Designing a minibinder for a putative Zn-dependent protease

The target is a putative Zn-dependent protease with an MMP-like domain, from Hyphomicrobiales.

Target sequence: MVQTDLSGDWATRLAPSIDELQSLALNAYAHMPDDFRALSPQIRIEVADFPDEQVMEDLDLDTPYDILCLFEGWGIGERFHLRAQEGPELLTLYRRAILDYWSEHTETLGEIISHILLHEIGQSLGLSELEMERFGSEH

Starting binder: SNFGPAFFFSLDPKTGAIQMYIALNYNGSDNFERREPKMEKIFSLLSPEDRKEAREALKKVVKDPEALKKLLKLLEKAAEAAAKQ

All structures and binding outcomes here come from computation, and none has been measured.

1. The first mutant, I18W with R34E, is predicted to bind more weakly than the starting design. The model cannot place it reliably, so only the old contacts offer clues. I18, on the binder's second strand, packs against target I76 and shares a backbone hydrogen bond with it, while R34 on the first helix forms a salt bridge with target D62. Tryptophan may be too bulky, and glutamate would put like charges together. Neither substitution is kept.

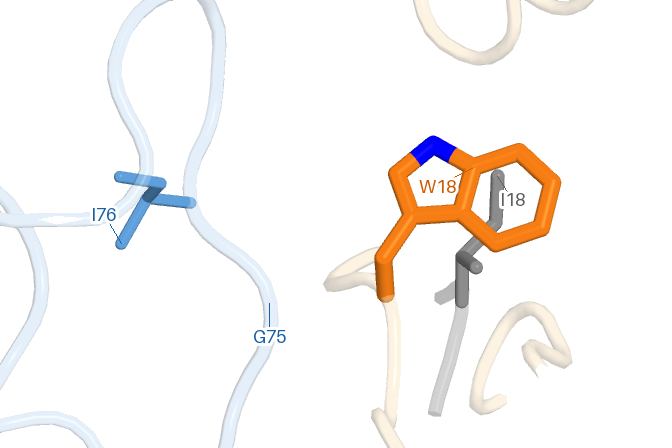
I18W beside target G75 and I76, with the old side chain gray, the new one orange and target residues blue. Only one of the repeated predictions is pictured each time, with dashes for its possible hydrogen bonds; a bond that most other predictions lack is treated as absent in the text.

2. With Y21Q and N25L, both on the second strand, the modelled interface improves, making this the best design so far. The tyrosine rests against target L70 and E72, whereas glutamine hydrogen-bonds to E72. Leucine packs against target I67, which the asparagine only grazes. Each new side chain seems well matched to its neighbour, polar with polar and hydrophobic with hydrophobic, but their contributions cannot be separated.

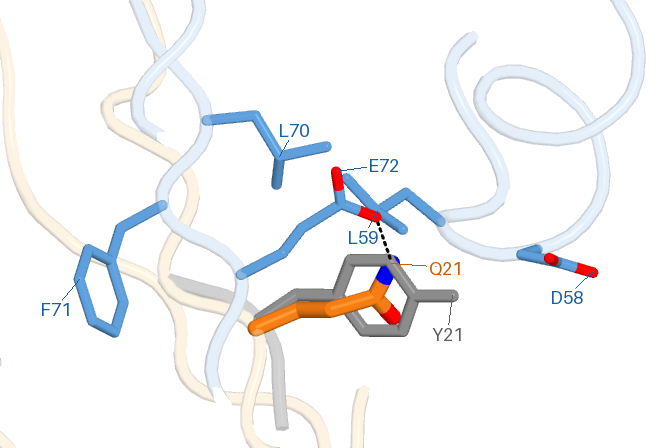
Y21Q with target L70, F71 and E72.

3. Adding A17G and A23I makes binding less likely, by the model, and both are dropped. Binder position 17 makes only marginal contact either way, and position 23 still meets target I67. However, binder L25 loses its packing against I67, and I18 loses a backbone hydrogen bond to target G75. The larger isoleucine may crowd out L25, and glycine may loosen the strand.

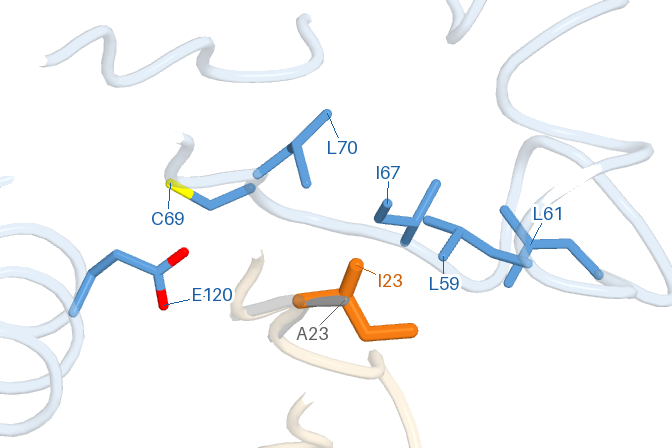
A23I among target L59, L61, I67 and L70.

4. Q19K with I22G is predicted to bind more weakly than the best design so far. I22, midway along the binder's second strand, packs against target F71, E120, Q123 and S124. Glycine retains only the backbone hydrogen bond to F71. At binder position 19, lysine exchanges contact with target W74 for a salt bridge to E72. The missing isoleucine side chain is a plausible cause, though the lysine may share the responsibility.

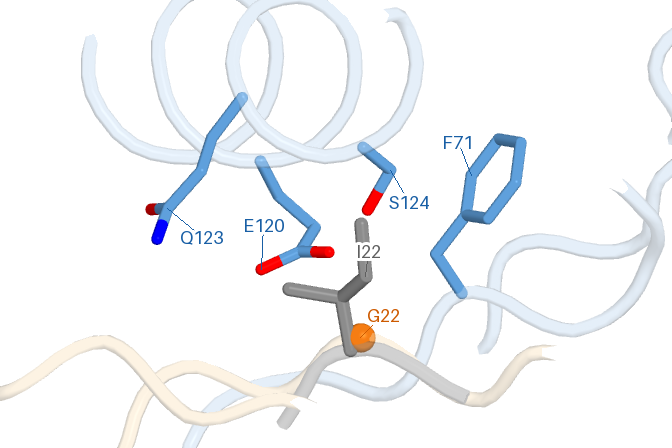
I22G with target F71, E120, Q123 and S124.

5. Combining I22Y and L24V makes the modelled interface deteriorate sharply. No dependable pose emerges. In the parent, both binder residues pair with the target's strand through their backbones, and their side chains lie near each other, I22 against target F71 and E120, and L24 against C69, I116 and E120. Tyrosine may not fit there, and valine branches closer to the backbone than leucine, so either could upset the pairing.

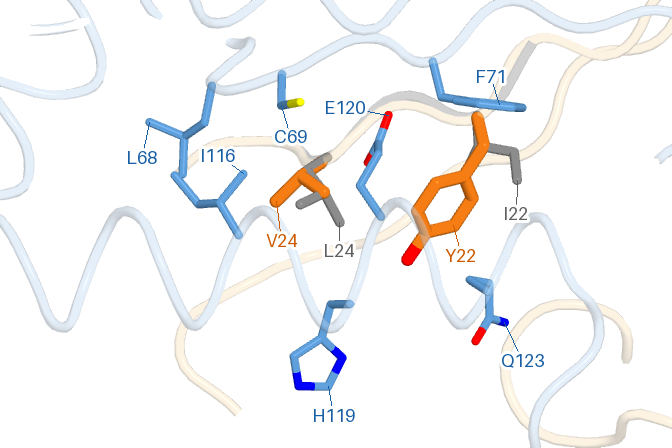
I22Y and L24V near target C69, F71, I116 and E120.

6. The M20W and V62S mutant is far less likely to bind, by the model. Its position on the target is uncertain. Binder M20 normally makes a backbone hydrogen bond with target G73 and leans on F80, while V62, in a binder loop, hardly reaches target Q123. That makes position 20 the likelier problem, since a rigid indole cannot adapt to its surroundings as methionine can.

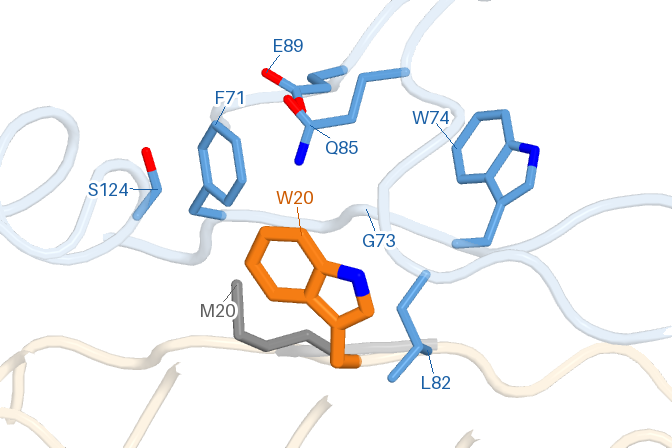
M20W near target F71, G73 and W74.

7. Predicted binding is much weaker with F3N and M20N. The model finds no convincing arrangement for this complex. F3, on the binder's first strand, sits among target L68, Y101, H115 and I116, a largely hydrophobic patch that a small polar amide would probably cover poorly. Asparagine is also a poor strand former, which could matter at either position, particularly where binder residue 20 pairs with target G73.

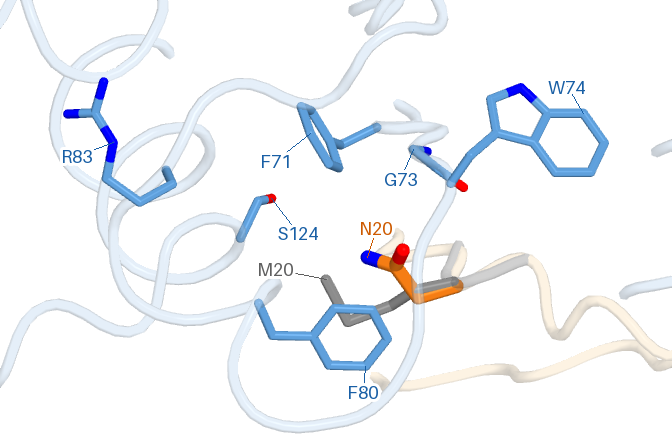
M20N with target G73, W74 and F80.

8. F7Q together with I18H causes a large deterioration in the modelled interface. The new contacts cannot be read with confidence. Beforehand, binder F7 lies against target Q123, and binder I18 packs against F80 while its backbone bonds to G75. Both substitutions make a hydrophobic strand residue more polar, which may cost interface packing or disturb the binder's own fold.

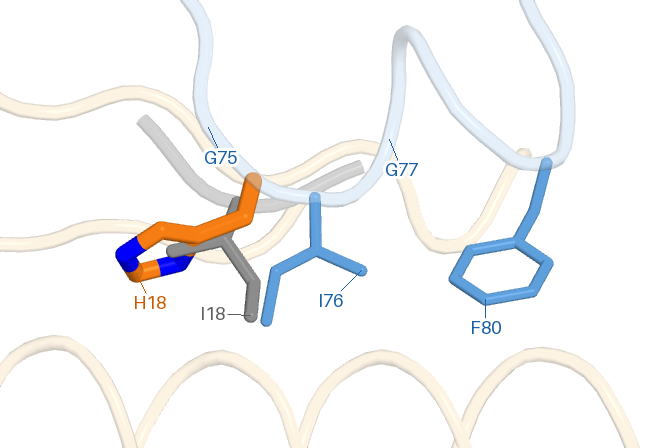
I18H beside target G75, I76, G77 and F80.

9. With A17I and Q19L, the model rates binding as far less likely. It gives no trustworthy pose. In the parent, binder A17 just brushes target W74, G75 and I76, and binder Q19 rests on W74. Isoleucine might need more room than this end of the strand offers, but those light contacts do not really explain so large a loss.

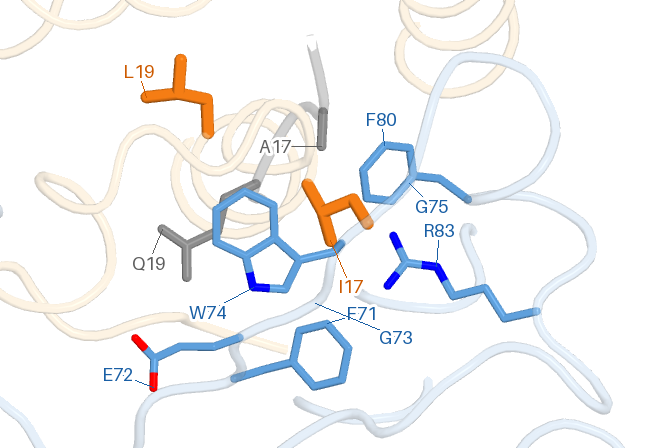
A17I and Q19L laid onto the earlier design's pose, near target G73, W74 and G75.

10. The double lysine mutant, I18K and L25K, is predicted to bind much more weakly. Its bound geometry is unresolved. The original binder residues sit toward opposite ends of the second strand, against target F80 and I67 respectively. Although the target has many acidic residues, these particular partners are hydrophobic, and burying a charge against them is probably costly.

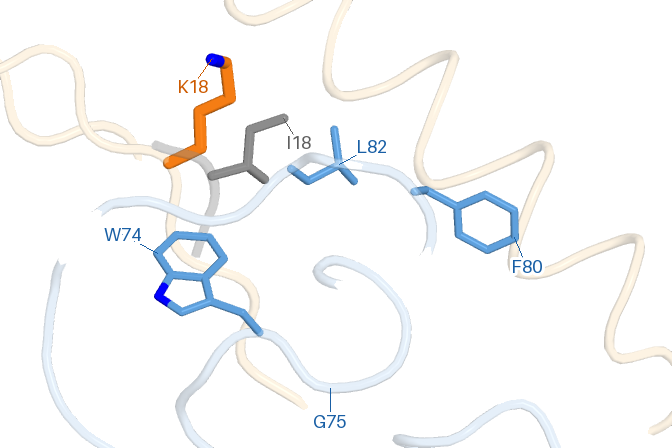
I18K with target W74, G75, F80 and L82.

11. Q19A with E76R leaves predicted binding essentially unchanged, so mutant 2 remains the best design so far. Alanine gives up most of the contact with target W74. On the binder's third helix, arginine reaches target E78 and F80, where glutamate meets G77. Elsewhere, binder Y26 loses a hydrogen bond to target E104. Gains and losses may cancel, or neither side chain may matter much here.

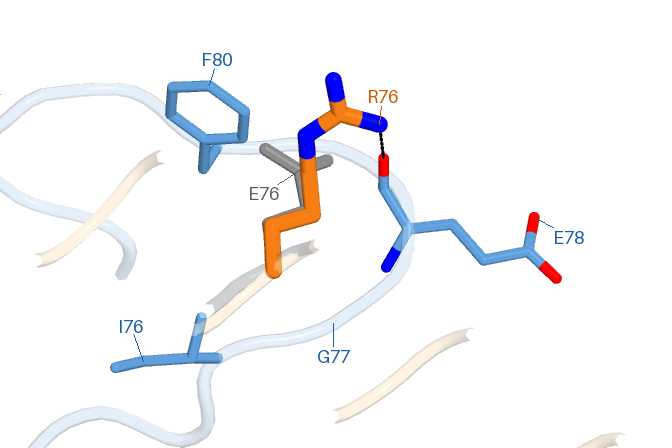
E76R near target G77, E78 and F80.

12. The triple mutant F8M, L24A and L72E is predicted to bind more tightly and becomes the best design so far. On the first strand, methionine keeps the contact with target L59 and adds D58. Binder A24 preserves the backbone bonds to target L68 and C69 but no longer reaches I116 or E120, and binder residue 72, on the third helix, lets go of target F80. The pose shifts, bringing binder N2 against target Y101 and letting binder Q19 bond to the backbone of G73. The smaller residue at 24 may allow the strand to settle differently, although no single substitution can be credited.

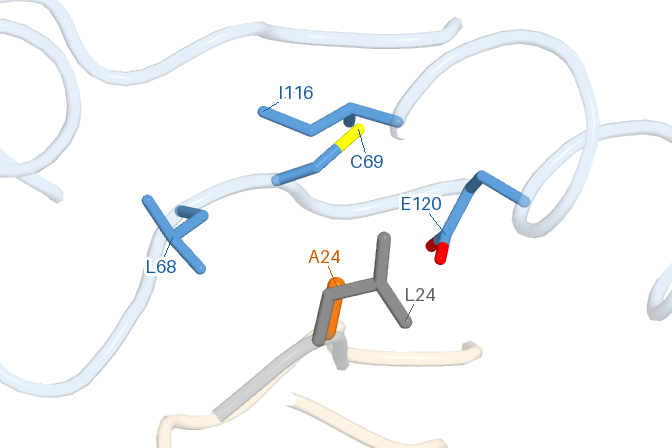
L24A with target L68, C69, I116 and E120.

13. On this new background, N2F, I22Y and K63E make the modelled interface deteriorate badly. Phenylalanine still touches target Y101 but cannot make the asparagine's hydrogen bonds to Y101 and H105. Glutamate loses the hold that binder loop residue K63 has on target G126 and L127. Tyrosine keeps the backbone bond to target F71 and adds a hydrogen bond to Q123, but its packing moves from F71 to W74. Lost polar contacts and altered strand packing could both contribute.

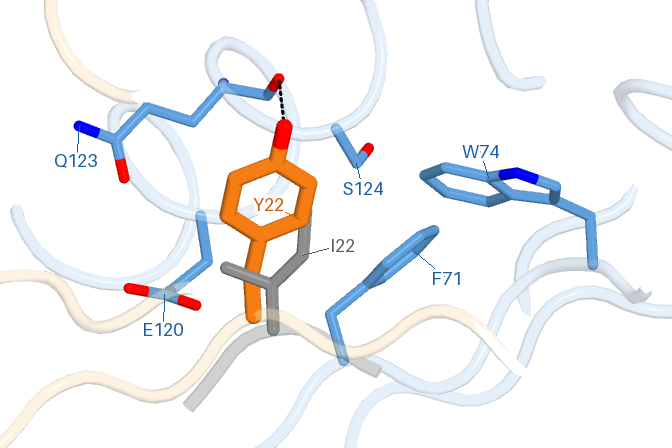
I22Y among target F71, W74, Q123 and S124.

14. F7Y paired with L46Y is far less likely to bind, by the model. No reliable complex is produced. In the best design so far, binder F7 scarcely contacts target Q123, while L46, in a binder loop, packs against target I76. Replacing that leucine with a longer, hydroxyl-bearing ring may spoil a close aliphatic fit, though this mutant alone cannot distinguish the two substitutions.

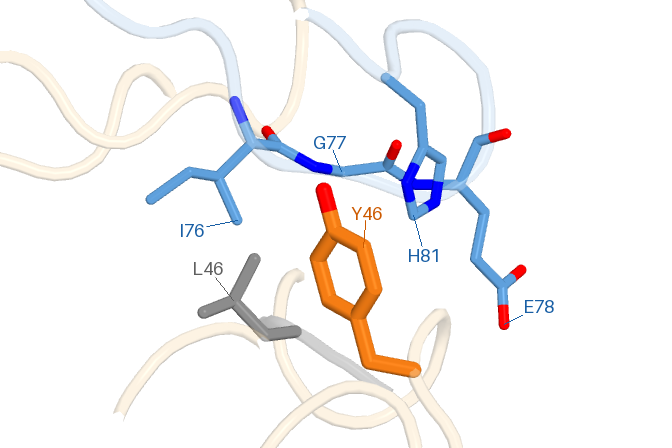
L46Y laid onto the earlier design's pose, near target I76, G77 and E78.

15. Predicted binding falls steeply with P5Q and K38Y. Little changes locally: binder residue 5 still meets target Q123, and residue 38, on the first helix, remains at the edge of contact with target D58. Farther away, binder L25 loses target L61 and I67, and binder Q19 loses its bond to G73. Removing proline's backbone constraint, or a positive charge near acidic residues, might alter how the whole binder sits.

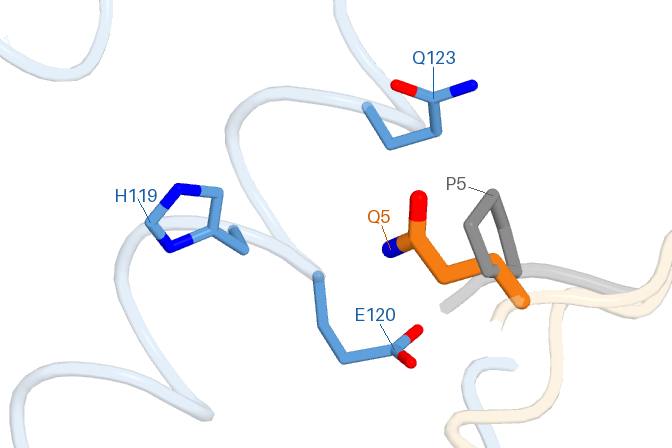
P5Q beside target H119, E120 and Q123.

16. F7Y with M8A improves the modelled interface, and both substitutions join the best design so far. Tyrosine, like phenylalanine, only skims target Q123, and alanine keeps target L59 while giving up D58. These contacts do not account for the gain. Since Y7 is tolerated here on the same parent, L46Y becomes the likelier cause of the loss in mutant 14.

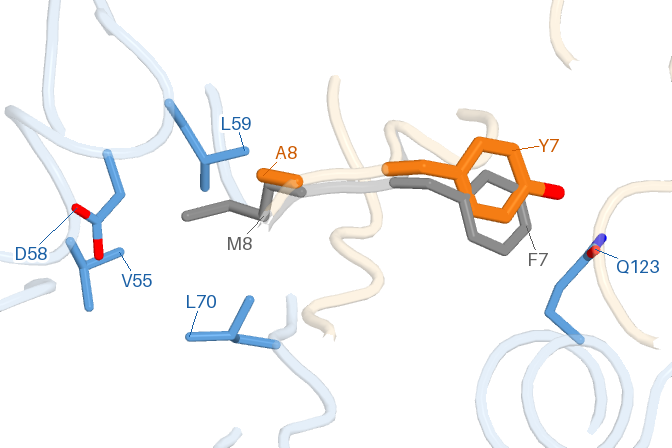
M8A and F7Y with target D58, L59 and Q123.

17. A8M with Q19K is predicted to bind more weakly and is not kept. Methionine regains contact with target D58, while lysine lies against target W74 instead of bonding to the G73 backbone. Binder I18 also loses its backbone bond to target I76, and binder N2 its hydrogen bond to Y101. The extra packing apparently fails to repay those bonds, but either substitution could be responsible.

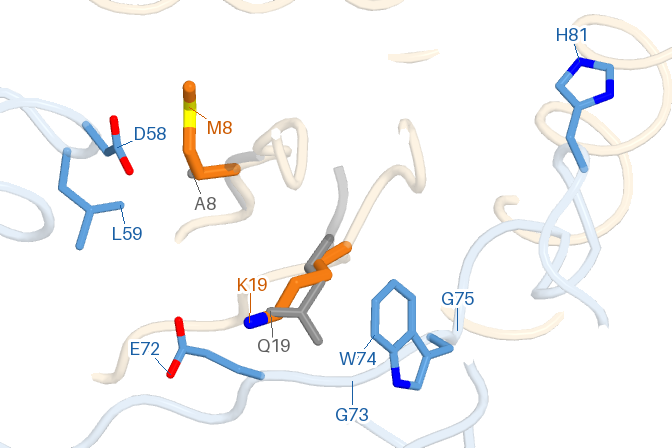
Q19K and A8M with target D58, L59, G73 and W74.

The best design overall is mutant 16, which carries F7Y, F8A, Y21Q, L24A, N25L and L72E relative to the start. It is predicted to bind far more tightly than the starting design, and the model is confident in its interface.

Final binder: SNFGPAYAFSLDPKTGAIQMQIAALYNGSDNFERREPKMEKIFSLLSPEDRKEAREALKKVVKDPEALKKLEKLLEKAAEAAAKQ

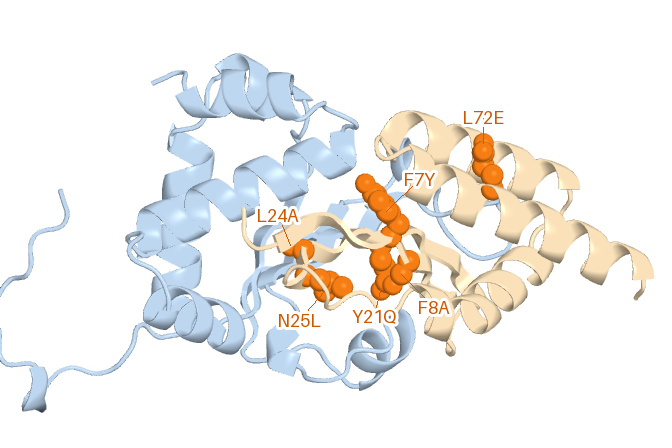
The final complex, with the target pale blue, the binder pale orange and side chains that differ from the start as orange spheres.

For this target, the predictions favor a binder strand that pairs with the target's own. Binder positions 18, 20, 22, 24 and 26 make backbone hydrogen bonds along the target from I76 to D66. The preferred side chains are medium-sized and hydrophobic at 18, 20 and 22, while alanine suffices at 24 and tyrosine at 26 reaches target Y101. Between them, the favored design has glutamines at 19 and 21, bonding to target G73 and E72, and A23 and L25 against target I67.

Around that strand, the model favors aromatic F3 on the patch formed by target L68, Y101, H115 and I116, a hydrogen-bonding residue at binder position 2, proline at 5, a small residue at 8 and leucine at 46. Binder R34, R35 and K38 supply positive charge beside the target's acidic stretch from E57 to D62, and binder K63 meets target G126.

The predictions argue against bulky aromatics at binder positions 18, 20, 22 and 46, polar replacements at 3, 18, 20 and 25, glycine in the pairing strand, and removing the positive charges at 34, 38 and 63. Every mutant combines substitutions, so these preferences for individual positions remain inferences.